Minibinder variants against Kosmotoga olearia 2-C-methyl-D-erythritol 2,4-cyclodiphosphate synthase

The surface covered by this 90-residue minibinder spans two helices, a stretch of strand and the neighbouring loops of 2-C-methyl-D-erythritol 2,4-cyclodiphosphate synthase from Kosmotoga olearia. It mixes lysines, arginines and glutamates with a few nonpolar side chains. All structures here, and all judgements of whether a change strengthens, weakens or maintains binding, are computed rather than measured.

Target sequence: MYRVGIGFDAHPLEANKKGLYLGGVKVSEEYSSIGHSDGDALIHAIVDAILGATNAGNIGIWFPENEENRGRRSTEFLEIIRKKILAGKYEILNIDSVIIIDKVRMNPHIENIRLKLARILGISKGNINVKPKSGNTLYGNSVSVYAVCMLKKVGT

Starting binder sequence: MEKLYEVLIEDPEGNSKIKNINRKELKKLIAKLEKLADGIKGNKLDFYLKPAITPDGDIVVDAEPPKSEEARIDSYELTKKLIKELKALL

This is the structural model for those sequences.
């Protein structure tokens, strides 16, 4: 049994030295995303896609913007989802994604991102794709991410 | 002829670098990981490690800020597990 999920997340960017994280990797020293957690839009979109594929709600239900979640690393959210939803129940066949961002050169970071996500999810990096795109000035100072995943139900 | 190992190494600030290392460099990585594991166990470091070998055989040594004693113990256990797995490659 195969299931597909789609996820989306977007954050405004702020010029500062806090760092911008995508896929758990710092991709900029000049900008950061504005948000309650570390603002990692790629991980958020992936979590959202997995929740969609498993009919388990959305990221806001699992990780609401409250004081308990303030400042937490988004990699922790993804680890929780792997343990609670995927382990023993679903196999990830692939993840594909688009990152729309004008302010950051993404290409030097893509392989680092794929390896880190592979570690977090316990899958081959060959099943993870990350495609940066220019917003062609339409999106301003922001990062937007779409993610899709295909899952296979195991154990049945 | 010489086997190389792809390694992602991340510092505590999230800066990361991919390297292809040989057997001698792998032994040096193991020694460094043993020292870091001791530092994590002794609560002497400002960061934890979240390391693993991926299904492709890629070595990932990423780091995260400290967040609890439970997380510190888990980090120590994961680091020791990686060290054992890396030694098995030698």
């Amino acid at each position: 049994m195969y299931r597909v999920g789609i996820g989306f997340d977007a954050h405004p960017l702020e010029a500062n030295k806090k760092g911008l994280y995508l896929g758990g990797v710092k991709v900029s020293e000049e900008y950061s995303s504005i948000g309650h957690s570390d603002g990692d839009a790629l991980i958020h979109a992936i979590v959202d896609a997995i929740l969609g594929a498993t009919n388990a709600g959305n990221i806001g239900i699992w990780f609401p913007e409250n004081e308990e979640n303030r400042g937490r690393r988004s990699t922790e959210f993804l680890e929780i989802i792997r343990k609670k939803i995927l382990a023993g129940k679903y196999e990830i066949l692939n993840i594909d994604s688009v990152i729309i961002i004008d302010k950051v050169r993404m290409n030097p970071h893509i392989e680092n991102i794929r390896l880190k996500l592979a570690r977090i999810l316990g899958i081959s990096k060959g099943n993870i794709n990350v495609k940066p795109k220019s917003g062609n000035t339409l999106y301003g100072n922001s990062v937007s991410v779409y993610a899709v995943c295909m899952l296979k139900k195991v154990g049945t | 002829m010489e086997k190389l190992y792809e390694v992602l190494i991340e510092d505590p600030e999230g800066n990361s670098k991919i390297k292809n290392i040989n057997r001698k460099e792998l032994k040096k990585l193991i020694a460094k990981l043993e020292k870091l594991a001791d530092g994590i166990k002794g609560n002497k470091l400002d960061f934890y490690l979240k390391p693993a070998i991926t299904p492709d055989g890629d070595i990932v040594v990423d780091a995260e800020p400290p967040k609890s004693e439970e997380a510190r113990i888990d980090s120590y256990e994961l680091t020791k597990k990686l060290i054992k797995e890396l030694k098995a490659l030698l």

Each trial is built on and compared with the reference, the best design so far, which at first is the starting binder. Substitutions are always in the binder.

Trial 1 makes the substitution S16A and ranks about level with the reference, so it is not kept. In the binder's second strand, S16 hydrogen bonds to target N112 through both backbone and side chain. Alanine keeps the backbone bond and rests its methyl group against N112, which suggests that the hydroxyl is dispensable.

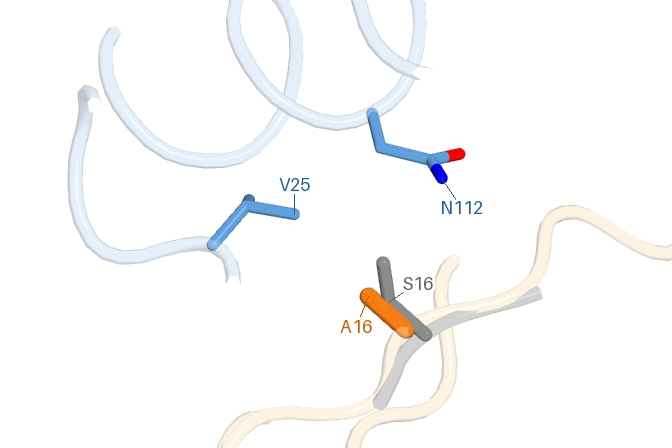
S16A beside target V25 and N112, with the old side chain in gray, the new one in orange and target residues in blue. Dashes in these pictures mark polar contacts in a single prediction; only those that persist from model to model count as bonds in the text.

In trial 2, D56Q is predicted to bind far more weakly. The binder's loop residue D56 lies against target S124 and hydrogen bonds to it and to the backbone of K125. A short carboxylate plausibly fits this target loop better than a longer, neutral amide, but the variant cannot be placed reliably, so its contacts are unknown.

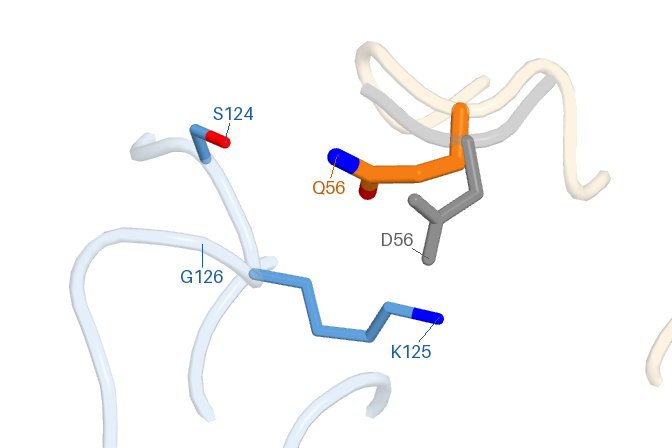
D56Q near target S124, K125 and G126, with the old binder laid onto the new pose.

Trial 3 combines K50F and K67R, ranks higher and becomes the reference. Both binder loop positions give up a salt bridge, 50 with target E79 and 67 with target E76. F50 retains a backbone hydrogen bond to target R119, R67 rests against E76, and binder D74 gains a salt bridge with target K83. These contacts do not reveal which substitution helps.

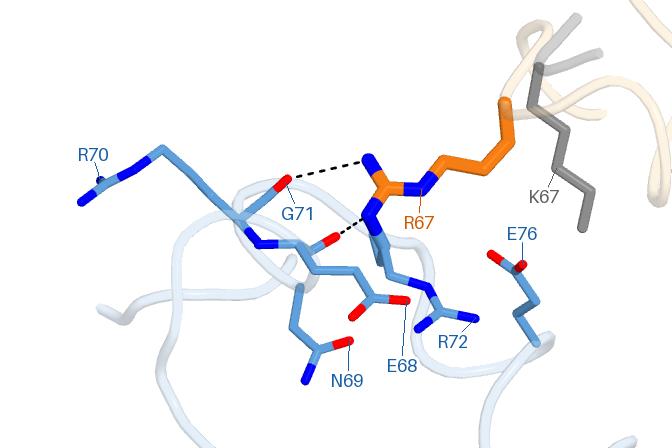
K67R with target E76 and the stretch from E68 to R72.

T54Q and D58M together rank far lower in trial 4. In the reference, T54 of the binder's third strand touches target A118, while D58 of the fourth meets target L115 and pairs with K125. Longer side chains may crowd this area, but the variant has no dependable modelled position, and neither substitution can be blamed separately.

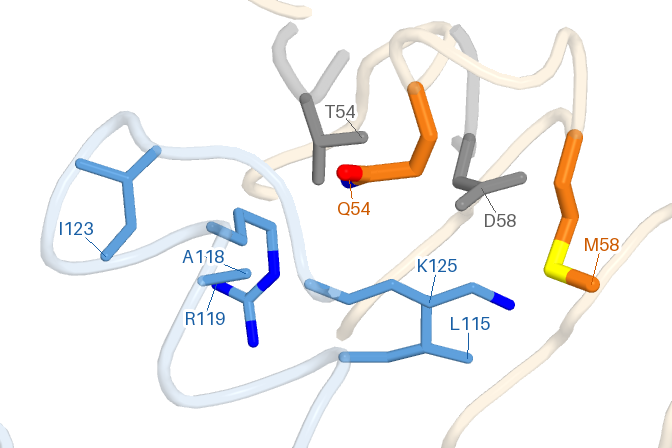
T54Q and D58M among target L115, A118, R119, I123 and K125.

With E10T, trial 5 is predicted to bind more tightly, and the substitution is carried forward. E10, in the binder's first strand, lies along target K116 and forms a salt bridge with it, whereas threonine hardly reaches it. Binder S16 also trades a hydrogen bond to target N112 for packing. The contacts do not explain the gain, though threonine's general preference for strands may contribute.

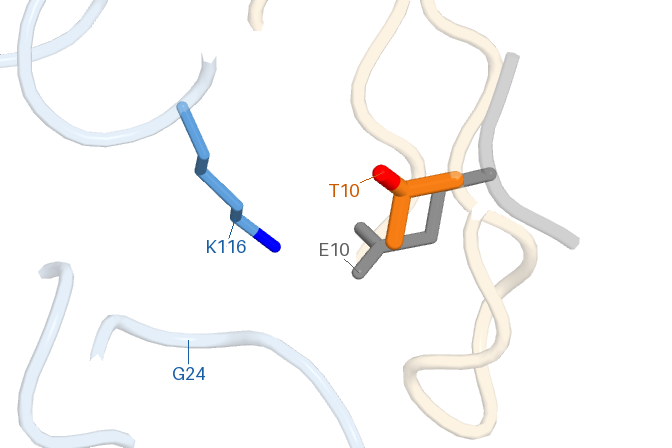
E10T beside target G24 and K116.

Trial 6 pairs I18Q with R67V and ranks far lower. I18, in the binder's second strand, spreads across target E111, N112 and L115, but glutamine touches only L115. Binder R67, which in this reference forms salt bridges with target E76 and E79, gives way to a valine with no lasting contact. Lost nonpolar packing, lost charge pairing or both could account for the drop.

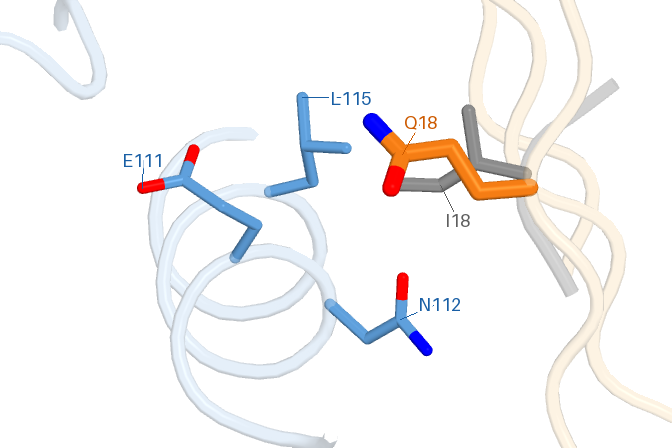
I18Q facing target E111, N112 and L115.

Trial 7, F50K, leaves predicted binding about unchanged, and the reference keeps F50. Lysine regains its salt bridge with target E79 and holds the backbone bond to R119. Meanwhile binder R67 loses its own bridge with E79 and comes close to the like-charged target R72. The two basic binder residues may be competing for one glutamate, cancelling any benefit.

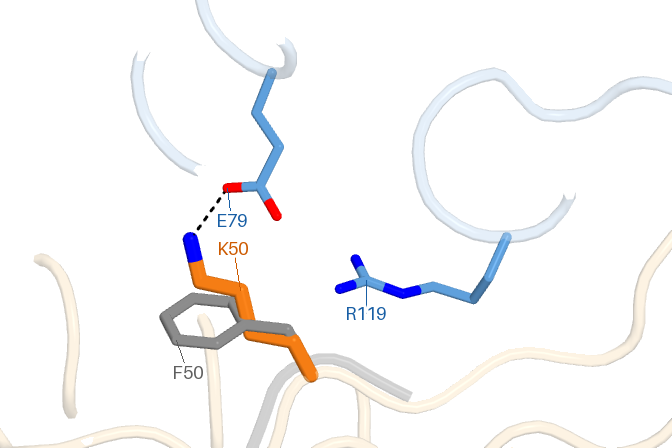
F50K with target E79 and R119.

D58N ranks slightly higher in trial 8 and joins the reference. Asparagine stays against target L115 and touches K125 without the former salt bridge. Elsewhere, binder E64 gains a bridge with target K116, binder S16 recovers its hydrogen bond to target N112, and binder E6 is no longer near target E111. Shedding one charge from an acidic binder face may allow these small adjustments.

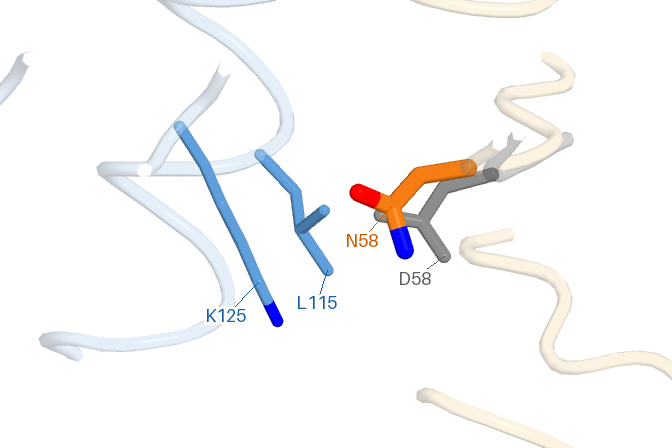
D58N beside target L115 and K125.

Trial 9 introduces G14Q and F50D, and predicted binding is far weaker. Binder G14, in the second strand, shares a backbone-to-backbone hydrogen bond with target K26. Glutamine keeps it and adds contacts with target Y21, R73 and K116, but binder P12 and E13 lose their backbone bonds to R73 and Y21. Binder D50 pairs with target R119 while sitting near the like-charged E79. A displaced binder loop and charge repulsion are both possible causes.

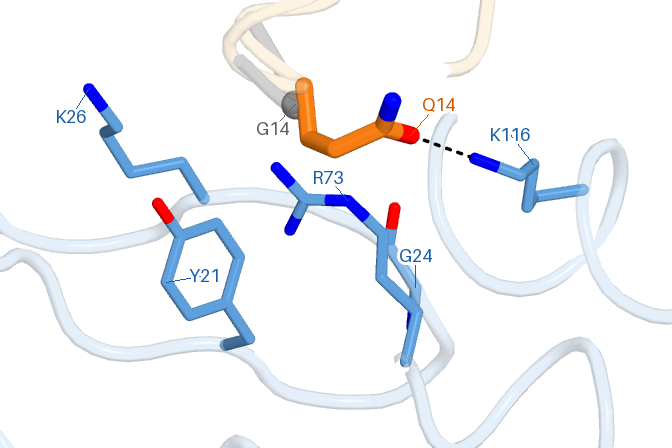
G14Q among target Y21, G24, K26, R73 and K116.

In trial 10, R67Y ranks slightly lower. Tyrosine still leans on target E76 but cannot replace arginine's salt bridge with target E79. The small cost suggests that a large side chain preserves much of what this position offers, with positive charge adding a little.

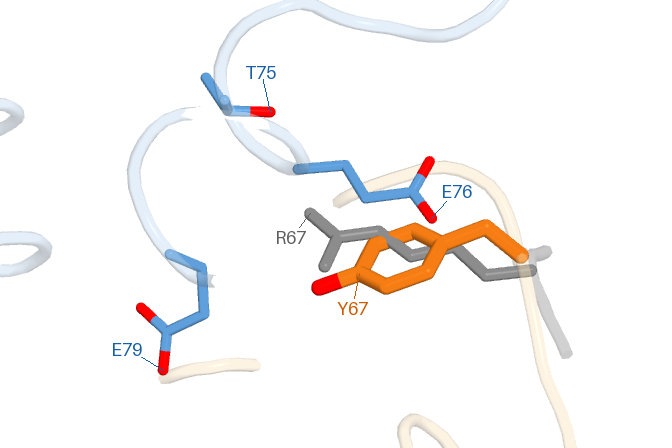
R67Y near target T75, E76 and E79.

Trial 11 brings S16A together with D74E and is predicted to bind more tightly, so both enter the reference. A16 nestles against target V25 and N112, with a backbone hydrogen bond to the latter. E74, in the binder's second helix, maintains the salt bridge with target K83 on a longer arm. Since S16A alone is neutral in trial 1, the added reach may matter, but the backgrounds differ and D74E is never tested alone.

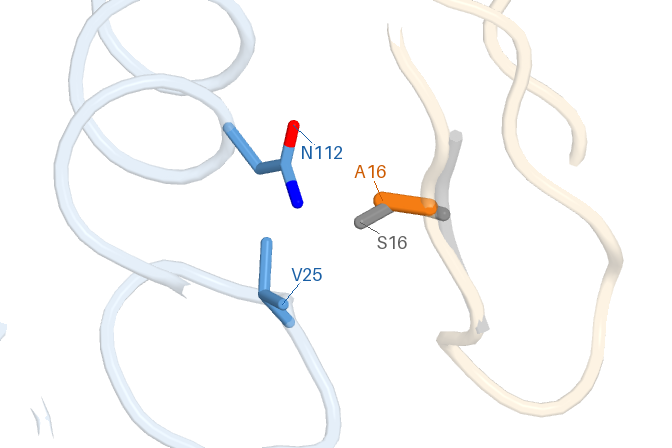
S16A next to target V25 and N112.

The substitutions I18S and R67A rank lower in trial 12. Serine exchanges isoleucine's packing against target E111 and L115 for a hydrogen bond to N112. Alanine keeps neither of arginine's contacts with target E76 and E79. As in trial 6, both positions lose contacts at once, so their costs cannot be separated.

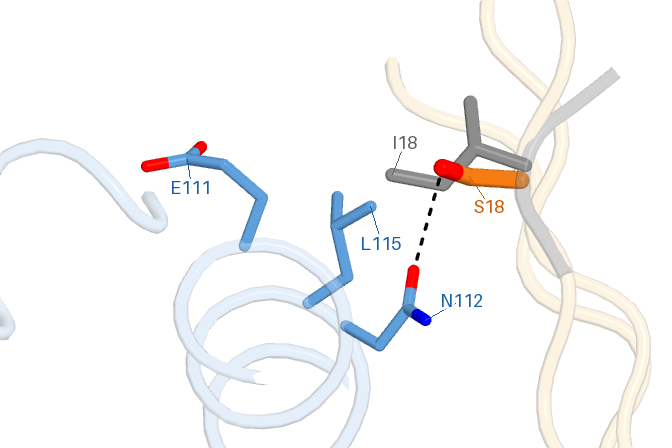
I18S facing target E111, N112 and L115.

Trial 13, carrying L8Y and R67V, is predicted to bind far more weakly. L8, in the binder's first strand, sits against target N112, L115 and K116. Tyrosine keeps these partners and hydrogen bonds to the N112 backbone, but binder A16 loses touch with target V25, and binder P12 loses its bond to target R73. V67 only grazes the target and lacks the bridge with E79. The bulky ring may unsettle its neighbours, although R67V also appears in the large drop of trial 6.

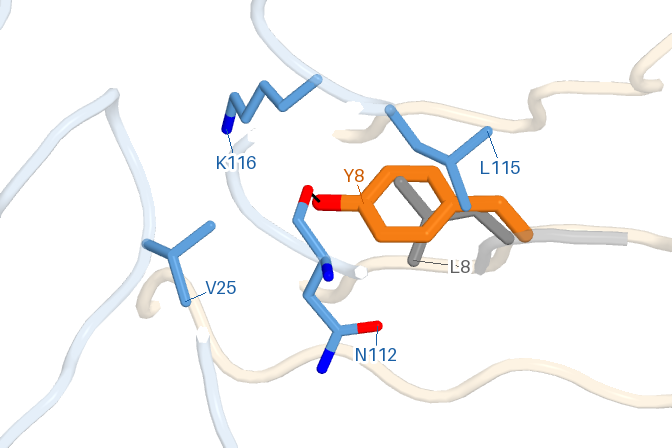
L8Y among target V25, N112, L115 and K116.

A16D with F50K ranks far lower in trial 14. D16 gains a salt bridge with target K116, and K50 gains one with target E79. However, the backbone bonds from binder P12, E13 and G14 to target R73, Y21 and K26 respectively all disappear, with E13 bonding to K26 instead. F50K alone is neutral in trial 7, on an earlier reference, so the charged aspartate beside nonpolar target V25 is a plausible source of the disruption.

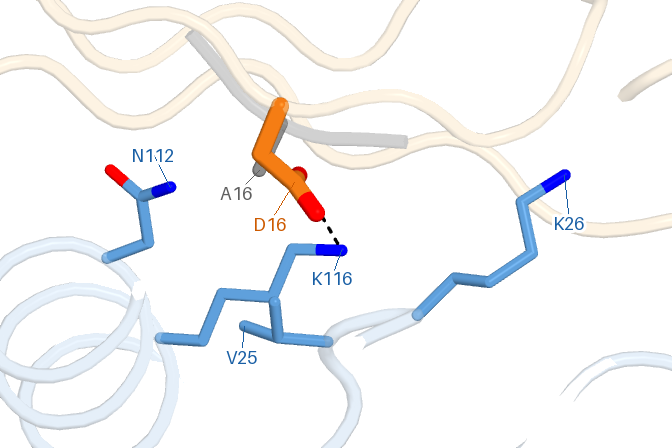
A16D with target V25, K26, N112 and K116.

Trial 15 applies F50K by itself and ranks lower than the reference. Lysine again pairs with target E79 and keeps the backbone bond to R119, but binder E64 loses its contacts with target R73 and T75. The contrast with trial 7 suggests that this substitution's effect depends on the surrounding sequence. The drop is smaller than in trial 14, which implies that A16D adds a cost of its own there.

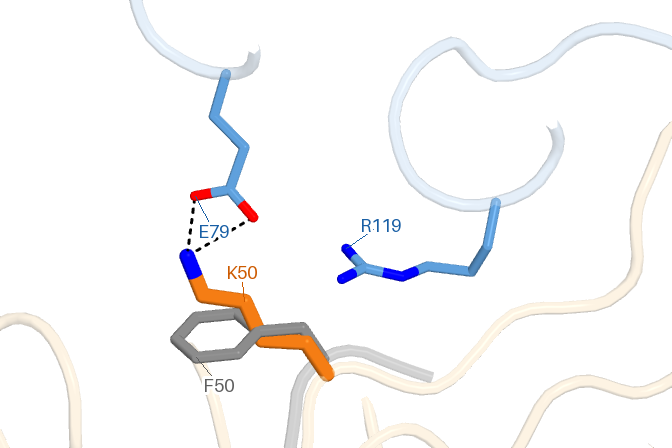
F50K beside target E79 and R119.

The best design overall is that of trial 11. It carries E10T, S16A, K50F, D58N, K67R and D74E, ranks far higher than the starting binder and has a confidently predicted interface.

Final binder sequence: MEKLYEVLITDPEGNAKIKNINRKELKKLIAKLEKLADGIKGNKLDFYLFPAITPDGNIVVDAEPPRSEEARIESYELTKKLIKELKALL

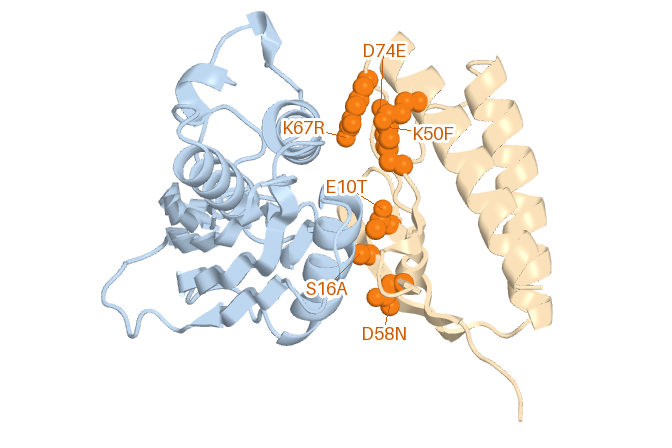
The final complex, with the target in pale blue, the binder in pale orange and side chains that differ from the start as orange spheres.

Against this target, the predictions favor aliphatic side chains at binder positions 8 and 18, covering the helix around target L115, although both are varied only alongside position 67. They also favor glycine at 14 and a small, uncharged residue at 16, with the backbone bonds from binder positions 12 to 14 intact. Binder D56 appears well matched to the target loop at S124 and K125, and the preferred design has compact threonines at 10 and 54 and asparagine at 58.

Around this centre, the favored design pairs binder D62 and E64 with the target's basic R73, K116 and R119, binder E74 with target K83, and binder R67 with the acidic patch at target E76 and E79. At binder position 50, phenylalanine matches or outranks lysine. The predictions argue against glutamine at 56 and aspartate at 16 and, on the weaker evidence of paired substitutions, against tyrosine at 8, glutamine at 14, polar residues at 18, aspartate at 50, longer side chains at 54 and 58, and short ones at 67. They do not favor adding a salt bridge at the expense of established packing or backbone hydrogen bonds.